Side-chain replacements in a minibinder against a sterol carrier protein

Target, a sterol carrier protein from Roseobacteraceae: MTKPTLEEMTAEMRKRVGEDSGFGHTVKFNFGDDGVIFIDAKNVPHVVSNEDNDAETIVNIKFGDFCKISDGSKDPTEAFMAGRMTIDGNVDAGWKLGSIIGPDRA

Starting binder, 90 residues: SELDREIEREAEEIKRRMKRLAKKKGIPEEAVEKFFEENLDLDSPDADWGLVAILNYMKKLEKDAPPEEQRELMELFRKFYRKFKERRRQ

Predicted starting complex, target first:
């Protein structure tokens, strides 16, 4: 499959997150010059947008790496150890991100 | 299996070192124990993200530790991680 655009990836995240995921936090994926995906899963209905809001957890990563992690072709642990991904704020939200941005799973 | 036992030993050693660092910062050992219980499930399809959470916490706890202690803890984590990846391939 071709690499998704920001708009396509945002739509995919909105689908995965749904109206009430139970995630219970706000998170922003910061892609630098390529923009952001902001998720408010603290409120119902959940909001997923490209607005650069503040969030409890900020994941800093290039958009290309984010897409590879999302489709399962890149390991998020390796990205973190290599300094390609950093996380600011609430660490407890980290493990729950796999239910939202990991590869497609049943 | 022998690989599973090695992984568990290394995870326990990482946890022990993190508890010692936490104590120096006034953080109770139970908080570290609970964090591992909530984030480390090696059989989960989301285990990779659990490891990111543990790594992030580890780096916060070690921030003020001597550089050699930081290097040793990271090397221990890399050893554990290599075995975790080996296990996932089976």
């Amino acid at each position: 499959m071709t690499k998704p655009t920001l708009e396509e990836m945002t739509a995919e995240m909105r689908k995965r997150v749904g109206e009430d995921s139970g995630f219970g936090h706000t998170v922003k994926f910061n892609f630098g010059d390529d923009g952001v995906i902001f998720i408010d899963a603290k409120n119902v209905p959940h909001v997923v947008s490209n607005e650069d809001n503040d969030a409890e957890t900020i994941v800093n990563i290039k958009f290309g790496d984010f897409c590879k992690i999302s489709d399962g072709s890149k390991d998020p642990t390796e990205a973190f150890m290599a300094g390609r991904m950093t996380i600011d704020g609430n660490v407890d939200a980290g493990w729950k991100l796999g239910s939202i941005i990991g590869p497609d799973r049943a | 299996s022998e690989l599973d036992r090695e992984i568990e030993r290394e995870a326990e050693e990482i946890k022990r070192r993190m508890k010692r660092l936490a104590k120096k910062k006034g953080i109770p050992e139970e908080a570290v124990e609970k964090f591992f219980e909530e984030n480390l499930d090696l059989d989960s399809p989301d285990a990779d993200w659990g490891l990111v959470a543990i790594l992030n916490y580890m780096k916060k706890l070690e921030k003020d530790a001597p550089p050699e202690e930081q290097r040793e803890l990271m090397e221990l984590f890399r050893k554990f991680y290599r075995k975790f990846k080996e296990r996932r391939r089976q």

The site is a largely hydrophobic patch formed by the target's Ile69, Pro76, Phe80, Met81, Met85, Ile87, Val91, Trp95, Leu97 and Ile101, with the acidic Asp75 and Glu78 at one edge. The binder's third helix lies against it through Trp49, Val52, Leu55 and Asn56. Its fourth helix meets the target's Asp75 to Met81, and its second reaches the target's Val91 and Trp95.

All structures and binding outcomes here are predictions from modeling, not measurements. Each mutant is made from and compared with the baseline, the best design so far. Replacements always refer to the binder.

Asp48→Glu + Gly50→Val + Phe77→Tyr is predicted to destabilize the complex strongly. Glu48 keeps a negative charge beside the target's Asp75, and Val50 only grazes the target's Trp95. Tyr77 gives up most of the phenylalanine's packing on the target's Thr77 and Met81, perhaps because a hydroxyl suits that spot poorly. The binder's Phe35 also leaves the target's Val91.

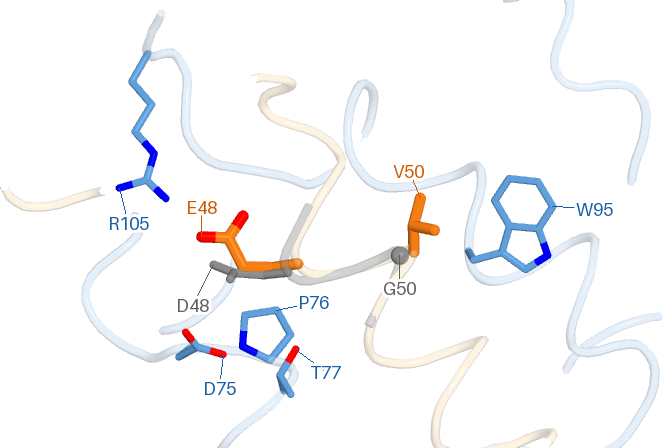
Asp48→Glu and Gly50→Val near the target's Asp75, Pro76, Thr77 and Trp95, with old side chains gray, new ones orange and target residues blue. Dashes in these pictures mark polar contacts in a single prediction; the text counts only contacts that most of the models share.

With Val52→Lys + Asn56→Glu + Tyr57→Phe, the prediction is a large destabilization, and no reliable binding geometry emerges. In the baseline, Val52 and Asn56 sit on a surface that includes the target's Phe80, Met85 and Ile87, while Tyr57 is peripheral. The likely problem is the cost of taking charged groups out of water onto a hydrophobic patch.

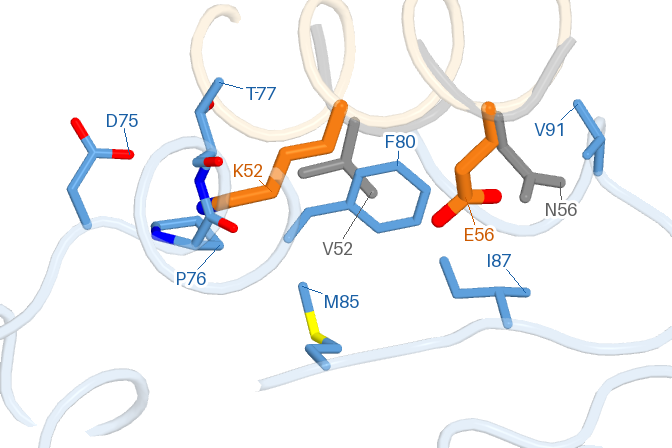
Val52→Lys and Asn56→Glu, overlaid on the baseline pose, with the target's Pro76, Phe80, Met85 and Ile87.

Asn39→Asp + Asp46→Glu + Ala53→Tyr is predicted to destabilize the complex. Tyr53 packs along the target's Val91 to Trp95 and hydrogen bonds to the backbone there, far more contact than alanine makes. Glu46 still rests on the target's Gly98, but Asp39 loses the asparagine's contact with the target's Trp95. That loss, or the cost of accommodating a ring at 53, may outweigh the gains.

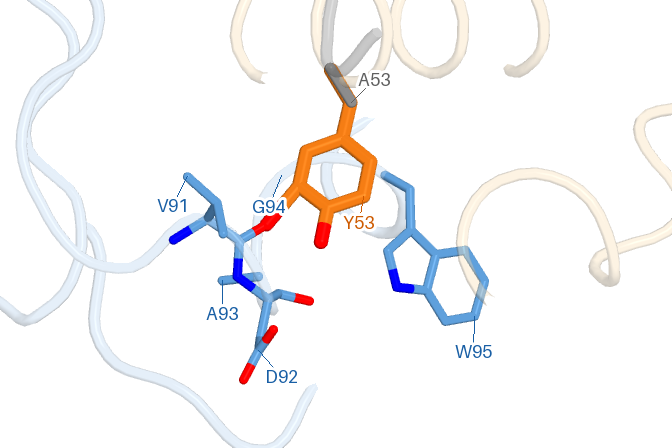
Ala53→Tyr beside the target's Val91, Asp92, Ala93, Gly94 and Trp95.

Pro45→Gly + Trp49→Ile + Arg78→Gln gives a large predicted destabilization, leaving the binder's placement uncertain. The baseline's Trp49 reaches among the target's Ile69, Pro76, Met85, Trp95, Leu97, Gly98 and Ile101. Isoleucine is hydrophobic but much too small to span that space. This seems the likeliest cause, since Pro45 only brushes the target's Arg105 and Arg78 rests on its Met81.

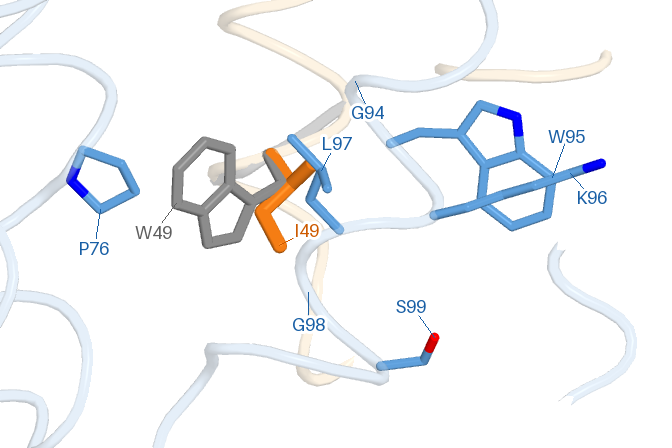
Trp49→Ile, overlaid on the baseline pose, with the target's Pro76, Trp95, Leu97 and Gly98.

Strong destabilization is predicted for Glu38→Val + Asn56→Arg + Tyr81→Ser. Position 38 stays marginal, and Arg56 keeps the asparagine's packing while adding hydrogen bonds to the backbone of the target's Ile87 and Gly89. Ser81 loses the tyrosine's hydrogen bonds to the target's Asp75 and Glu78 and nearly all its packing on the target's Thr77 and Met81. Removing a ring that does both jobs probably costs the most.

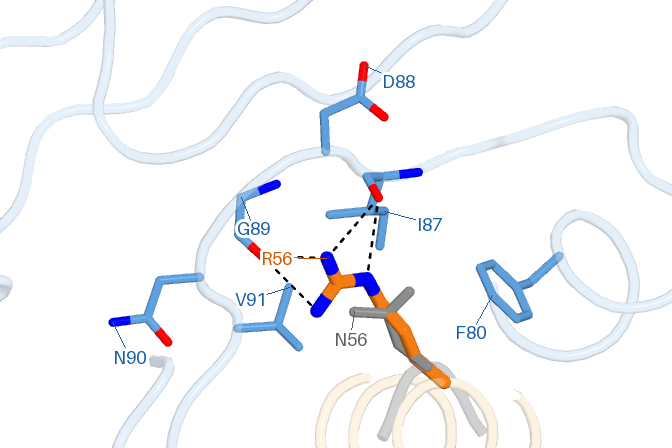
Asn56→Arg with the target's Phe80, Ile87, Gly89 and Val91.

The mutant Ala53→Phe + Phe77→Tyr + Lys85→Leu is predicted to destabilize the complex. Phe53 gains packing on the target's Ile87, Val91, Trp95 and Leu97. However, Tyr77 loses contact with the target's Thr77, and Leu85 cannot form the lysine's salt bridge to the target's Asp75. Again a ring at 53 adds contact without a net benefit, though its own effect is not isolated.

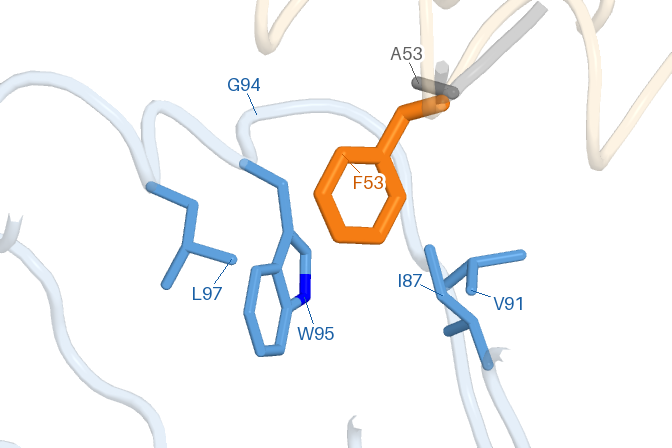
Ala53→Phe among the target's Ile87, Val91, Trp95 and Leu97.

For Glu38→Asn + Pro45→Met + Val52→Phe, the modeled complex is less stable. Asn38 and Met45 make little or no contact. Phe52 extends beyond the valine's reach to the target's Ile87 and Leu97, while the binder's Phe35, Asn39 and Asp46 all lose their packing. The larger ring may prop the binder away from that side of the site.

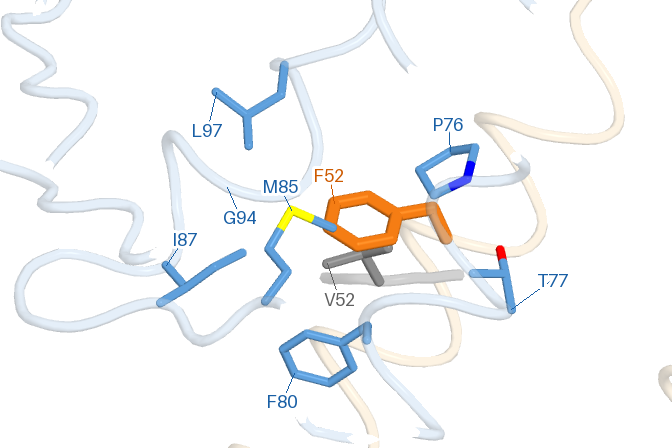
Val52→Phe with the target's Pro76, Phe80, Met85, Ile87 and Leu97.

Glu38→Tyr + Asn39→Val + Lys85→Tyr also destabilizes the predicted complex. Tyr38 picks up the target's Trp95 and Lys96, and Val39 keeps the contact with that tryptophan. Tyr85 gives up the salt bridge to the target's Asp75, and the binder's Phe35 and Trp49 lose the target's Val91 and Ile69, respectively. Both mutants lacking Lys85 fare worse, suggesting that this acidic edge prefers a positive partner.

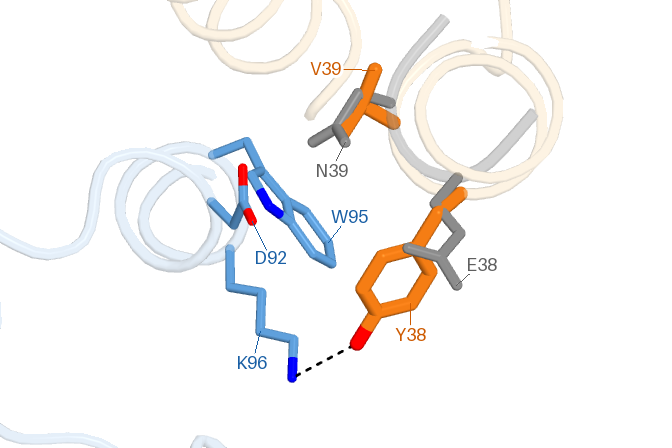
Asn39→Val and Glu38→Tyr near the target's Asp92, Trp95 and Lys96.

Phe35→Tyr + Gly50→Ala + Asn56→Arg leaves predicted stability essentially unchanged. The ring at 35 shifts from the target's Val91 to its Asp92, and Ala50 hardly meets the target. Arg56 makes the same packing and backbone hydrogen bonds as before, so a long side chain with backbone partners for its charge seems tolerable here. That points more firmly to Tyr81→Ser in the earlier Arg56 mutant.

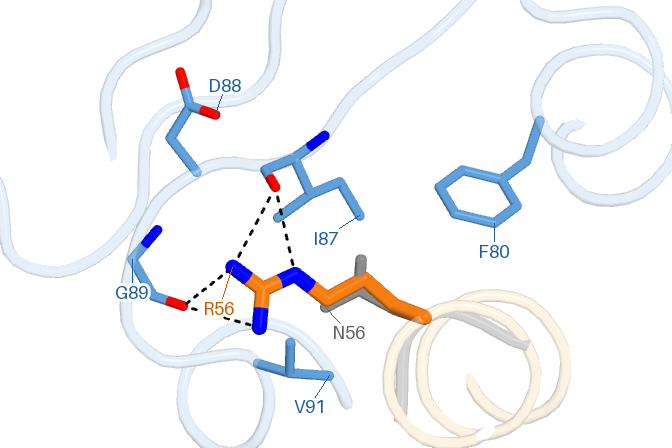
Asn56→Arg alongside the target's Phe80, Ile87, Asp88, Gly89 and Val91.

Val52→Ile + Phe77→Tyr + Tyr81→Lys is predicted to destabilize the complex sharply. Ile52 loses the target's Met85, and Tyr77 again loses the target's Thr77. Lys81 forms a salt bridge with the target's Glu78 but drops the hydrogen bond to its Asp75, and the binder's Asp48 disengages from the target's Pro76 and Thr77. Complementary charge at 81 appears insufficient to offset these losses.

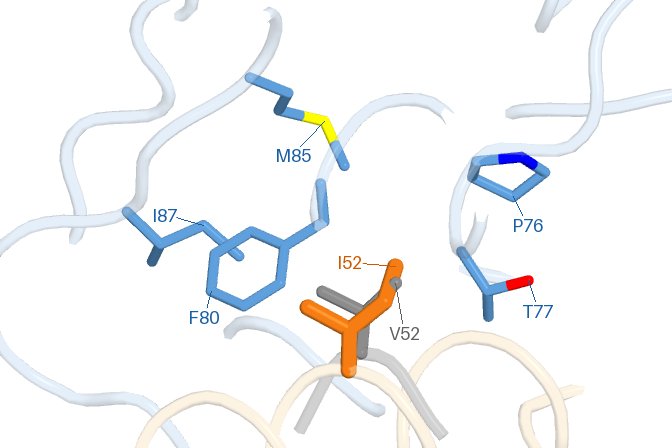
Val52→Ile with the target's Pro76, Thr77, Phe80 and Met85.

Destabilization is the prediction for Pro45→Trp + Lys60→Phe + Phe77→Tyr. The rings at 45 and 60 turn glancing contacts into packing on the target's Arg105 and Val91, respectively. Meanwhile, the binder's Phe35 loses that valine and Tyr77 keeps only the target's Met81. Every mutant carrying Tyr77 loses contact with the target's Thr77 and fares worse, which makes the hydroxyl a suspect, although it is never tested alone.

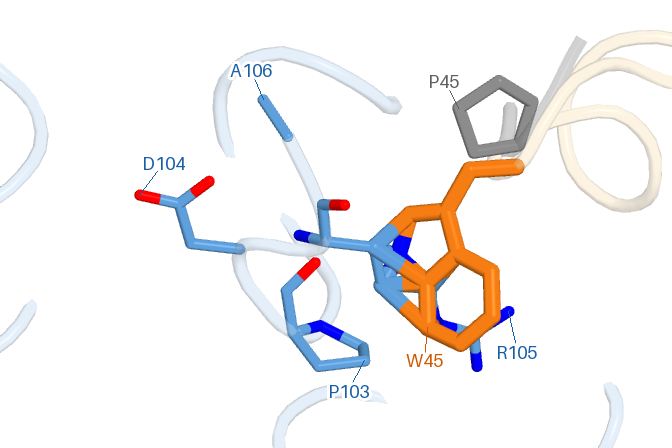
Pro45→Trp beside the target's Pro103, Asp104 and Arg105.

Asn39→Val + Asp48→Ala + Arg78→Gly has no appreciable effect on predicted stability. Val39 still packs on the target's Trp95. Ala48 removes the negative charge near the target's Asp75 while keeping the backbone hydrogen bond to its Thr77. Gly78 loses the target's Met81, and the binder's Lys85 gains a salt bridge to the target's Glu78. Gains and losses may cancel, and neither Asp48 nor Arg78 seems essential.

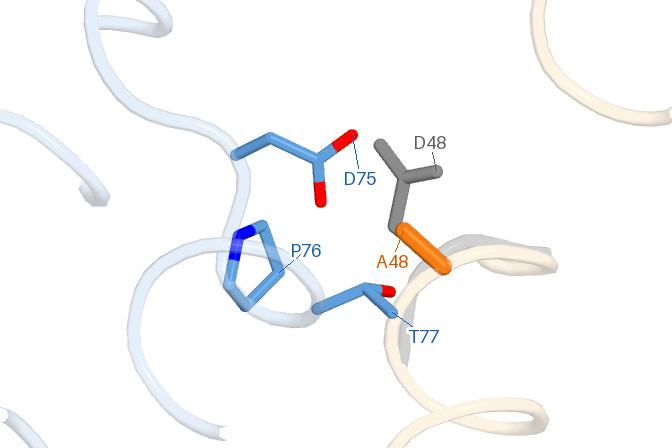
Asp48→Ala next to the target's Asp75, Pro76 and Thr77.

Pro45→Ser + Trp49→Ile + Leu51→Ala is predicted to destabilize the complex severely, with no dependable pose. Pro45 and Leu51 make only faint contacts in the baseline. Both Ile49 mutants fare alike, supporting the inference that the tryptophan anchors the interface, although both also replace Pro45.

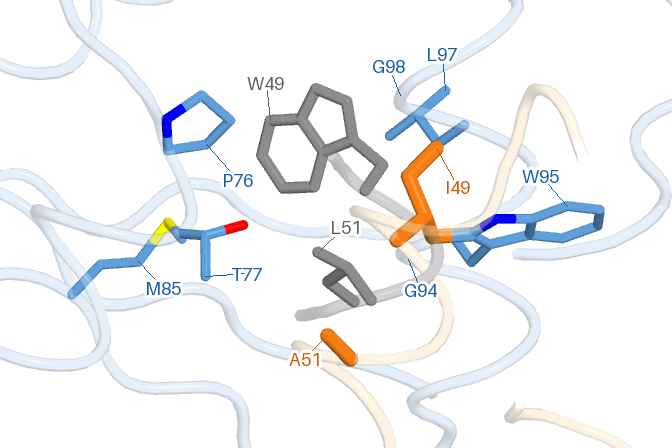
Trp49→Ile and Leu51→Ala, overlaid on the baseline pose, with the target's Pro76, Thr77, Met85, Trp95 and Leu97.

With Phe35→Trp + Leu55→Phe + Lys60→Arg, predicted stability falls. Trp35 moves from the target's Val91 to its Ala93, and Arg60 hydrogen bonds to the backbone of the target's Gly89. Phe55 trades the target's Met81 for its Thr77. The binder's Phe77 also loses that methionine, and its Asn39 leaves the target's Trp95. The bulkier rings may disturb a surface that already fits.

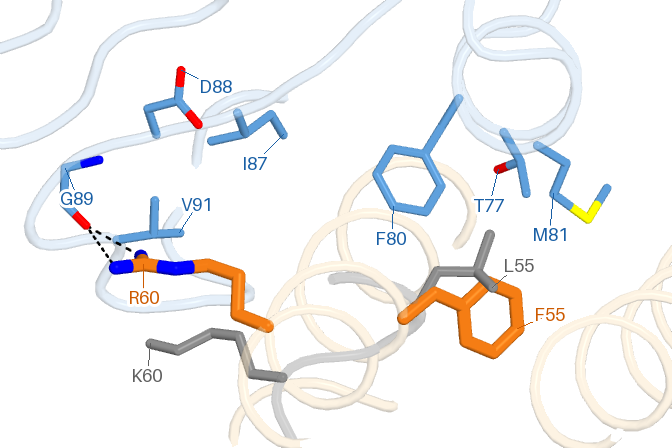
Leu55→Phe and Lys60→Arg with the target's Thr77, Phe80, Met81 and Gly89.

Ile14→Leu + Glu38→Asn + Asp48→Gly is predicted to stabilize the complex. Leu14 makes no lasting target contact, and Asn38 only skims the surface. Gly48 keeps the backbone hydrogen bond to the target's Thr77 without placing an acid near its Asp75, which now pairs with the binder's Arg88. The binder's Phe35 gains the target's Asp92, though its Val52 loses some packing. Relief of charge repulsion may contribute, but the Ala48 mutant removes the same charge without a net gain, so glycine's size or the accompanying replacements may also matter. All three are carried into the new baseline.

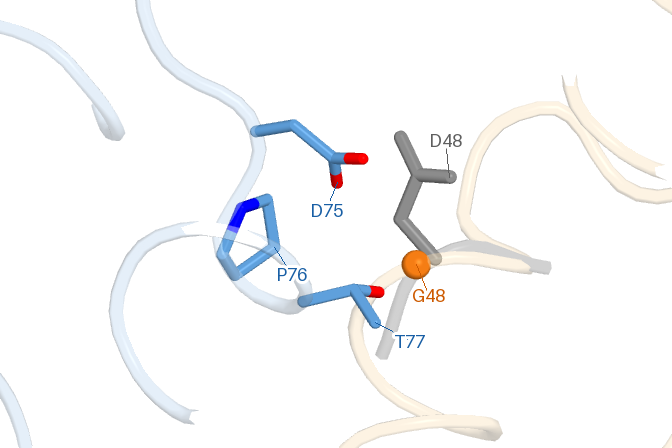
Asp48→Gly next to the target's Asp75, Pro76 and Thr77.

On this baseline, Leu42→Ile + Asp46→Phe + Pro66→Asp brings further predicted stabilization. All three are loop positions, and only 46 contacts the target. Where aspartate touches just the target's Gly98, phenylalanine also covers its Trp95, Ser99 and Pro103, plausibly shielding nonpolar surface from water. The binder's Asn39 gains hydrogen bonds to the backbone of the target's Asp92 and Gly94, and its Pro45 pairs backbone to backbone with the target's Asp104. The binder's Arg88 loses its salt bridge. This mutant becomes the baseline.

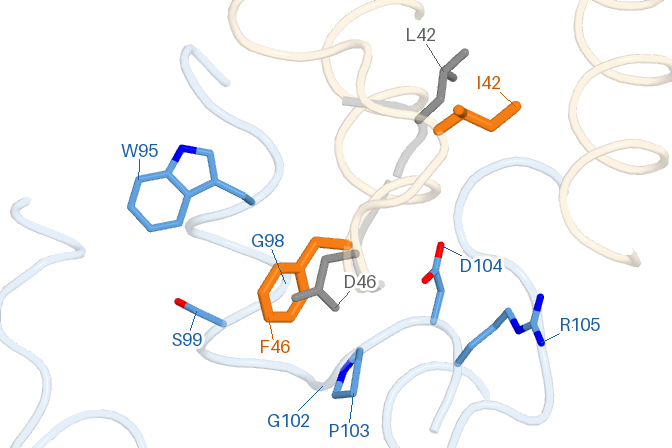
Asp46→Phe and Leu42→Ile with the target's Trp95, Gly98, Ser99 and Pro103.

Phe46→Tyr + Ala47→Gly + Phe84→Trp is predicted to stabilize the complex as well. Tyr46 keeps the phenylalanine's contacts, and Trp84 has no steady target partner. Gly47 turns a faint contact into a backbone hydrogen bond with the target's Asp104. The binder's Pro45 and Trp49 gain hydrogen bonds to the backbone of the target's Arg105 and Gly102, respectively. Removing a methyl group may let the loops settle closer, despite the binder's Arg87 now lying near the like-charged target Arg105. All three replacements are kept.

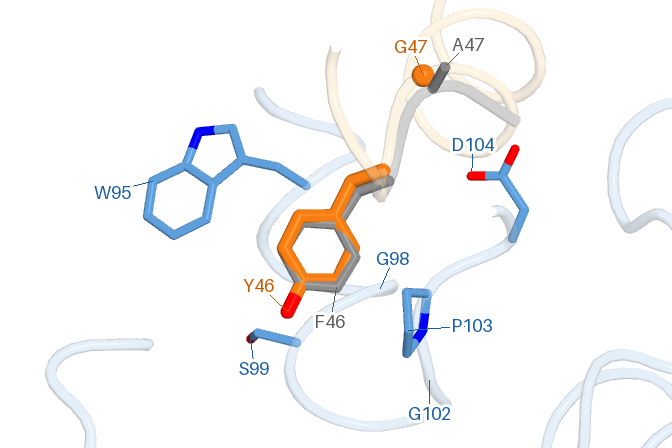
Phe46→Tyr and Ala47→Gly with the target's Trp95, Gly98, Pro103 and Asp104.

This mutant is the best overall, with a confidently modeled interface and a predicted stability far above that of the starting complex. It carries Leu14, Asn38, Ile42, Tyr46, Gly47, Gly48, Asp66 and Trp84.

Final binder: SELDREIEREAEELKRRMKRLAKKKGIPEEAVEKFFENNLDIDSPYGGWGLVAILNYMKKLEKDADPEEQRELMELFRKFYRKWKERRRQ

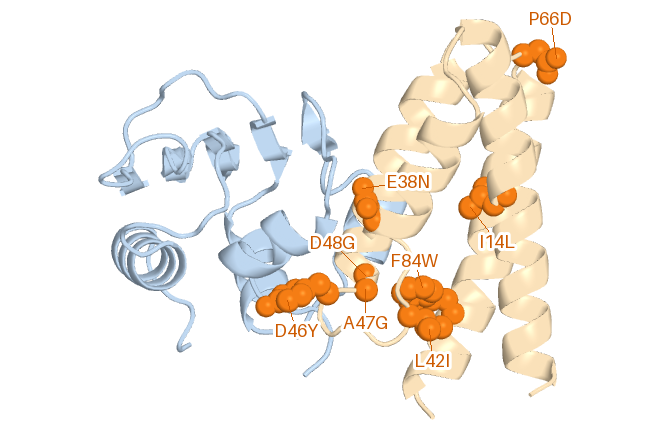
The final complex, with the target pale blue, the binder pale orange and side chains that differ from the start as orange spheres.

The predictions favor a binder with tryptophan at 49 filling the hydrophobic center, valine at 52 and leucine at 55 against the target's Phe80, and an unsubstituted phenylalanine at 77 against the target's Met81. At the acidic edge they favor tyrosine at binder position 81, for both packing and hydrogen bonding, and lysine at 85. On the other flank they favor an aromatic ring at 46 followed by glycines at 47 and 48, whose backbone can hydrogen bond to the target's Asp104 and Thr77.

Since replacements always come in groups, each preference is an inference. The modeled outcomes argue against shrinking the binder's Trp49, removing its Tyr81 or Lys85, putting charge at 52, keeping an acid at 48, or adding bulk at 52, 53 and 55, where new contacts come with no predicted gain.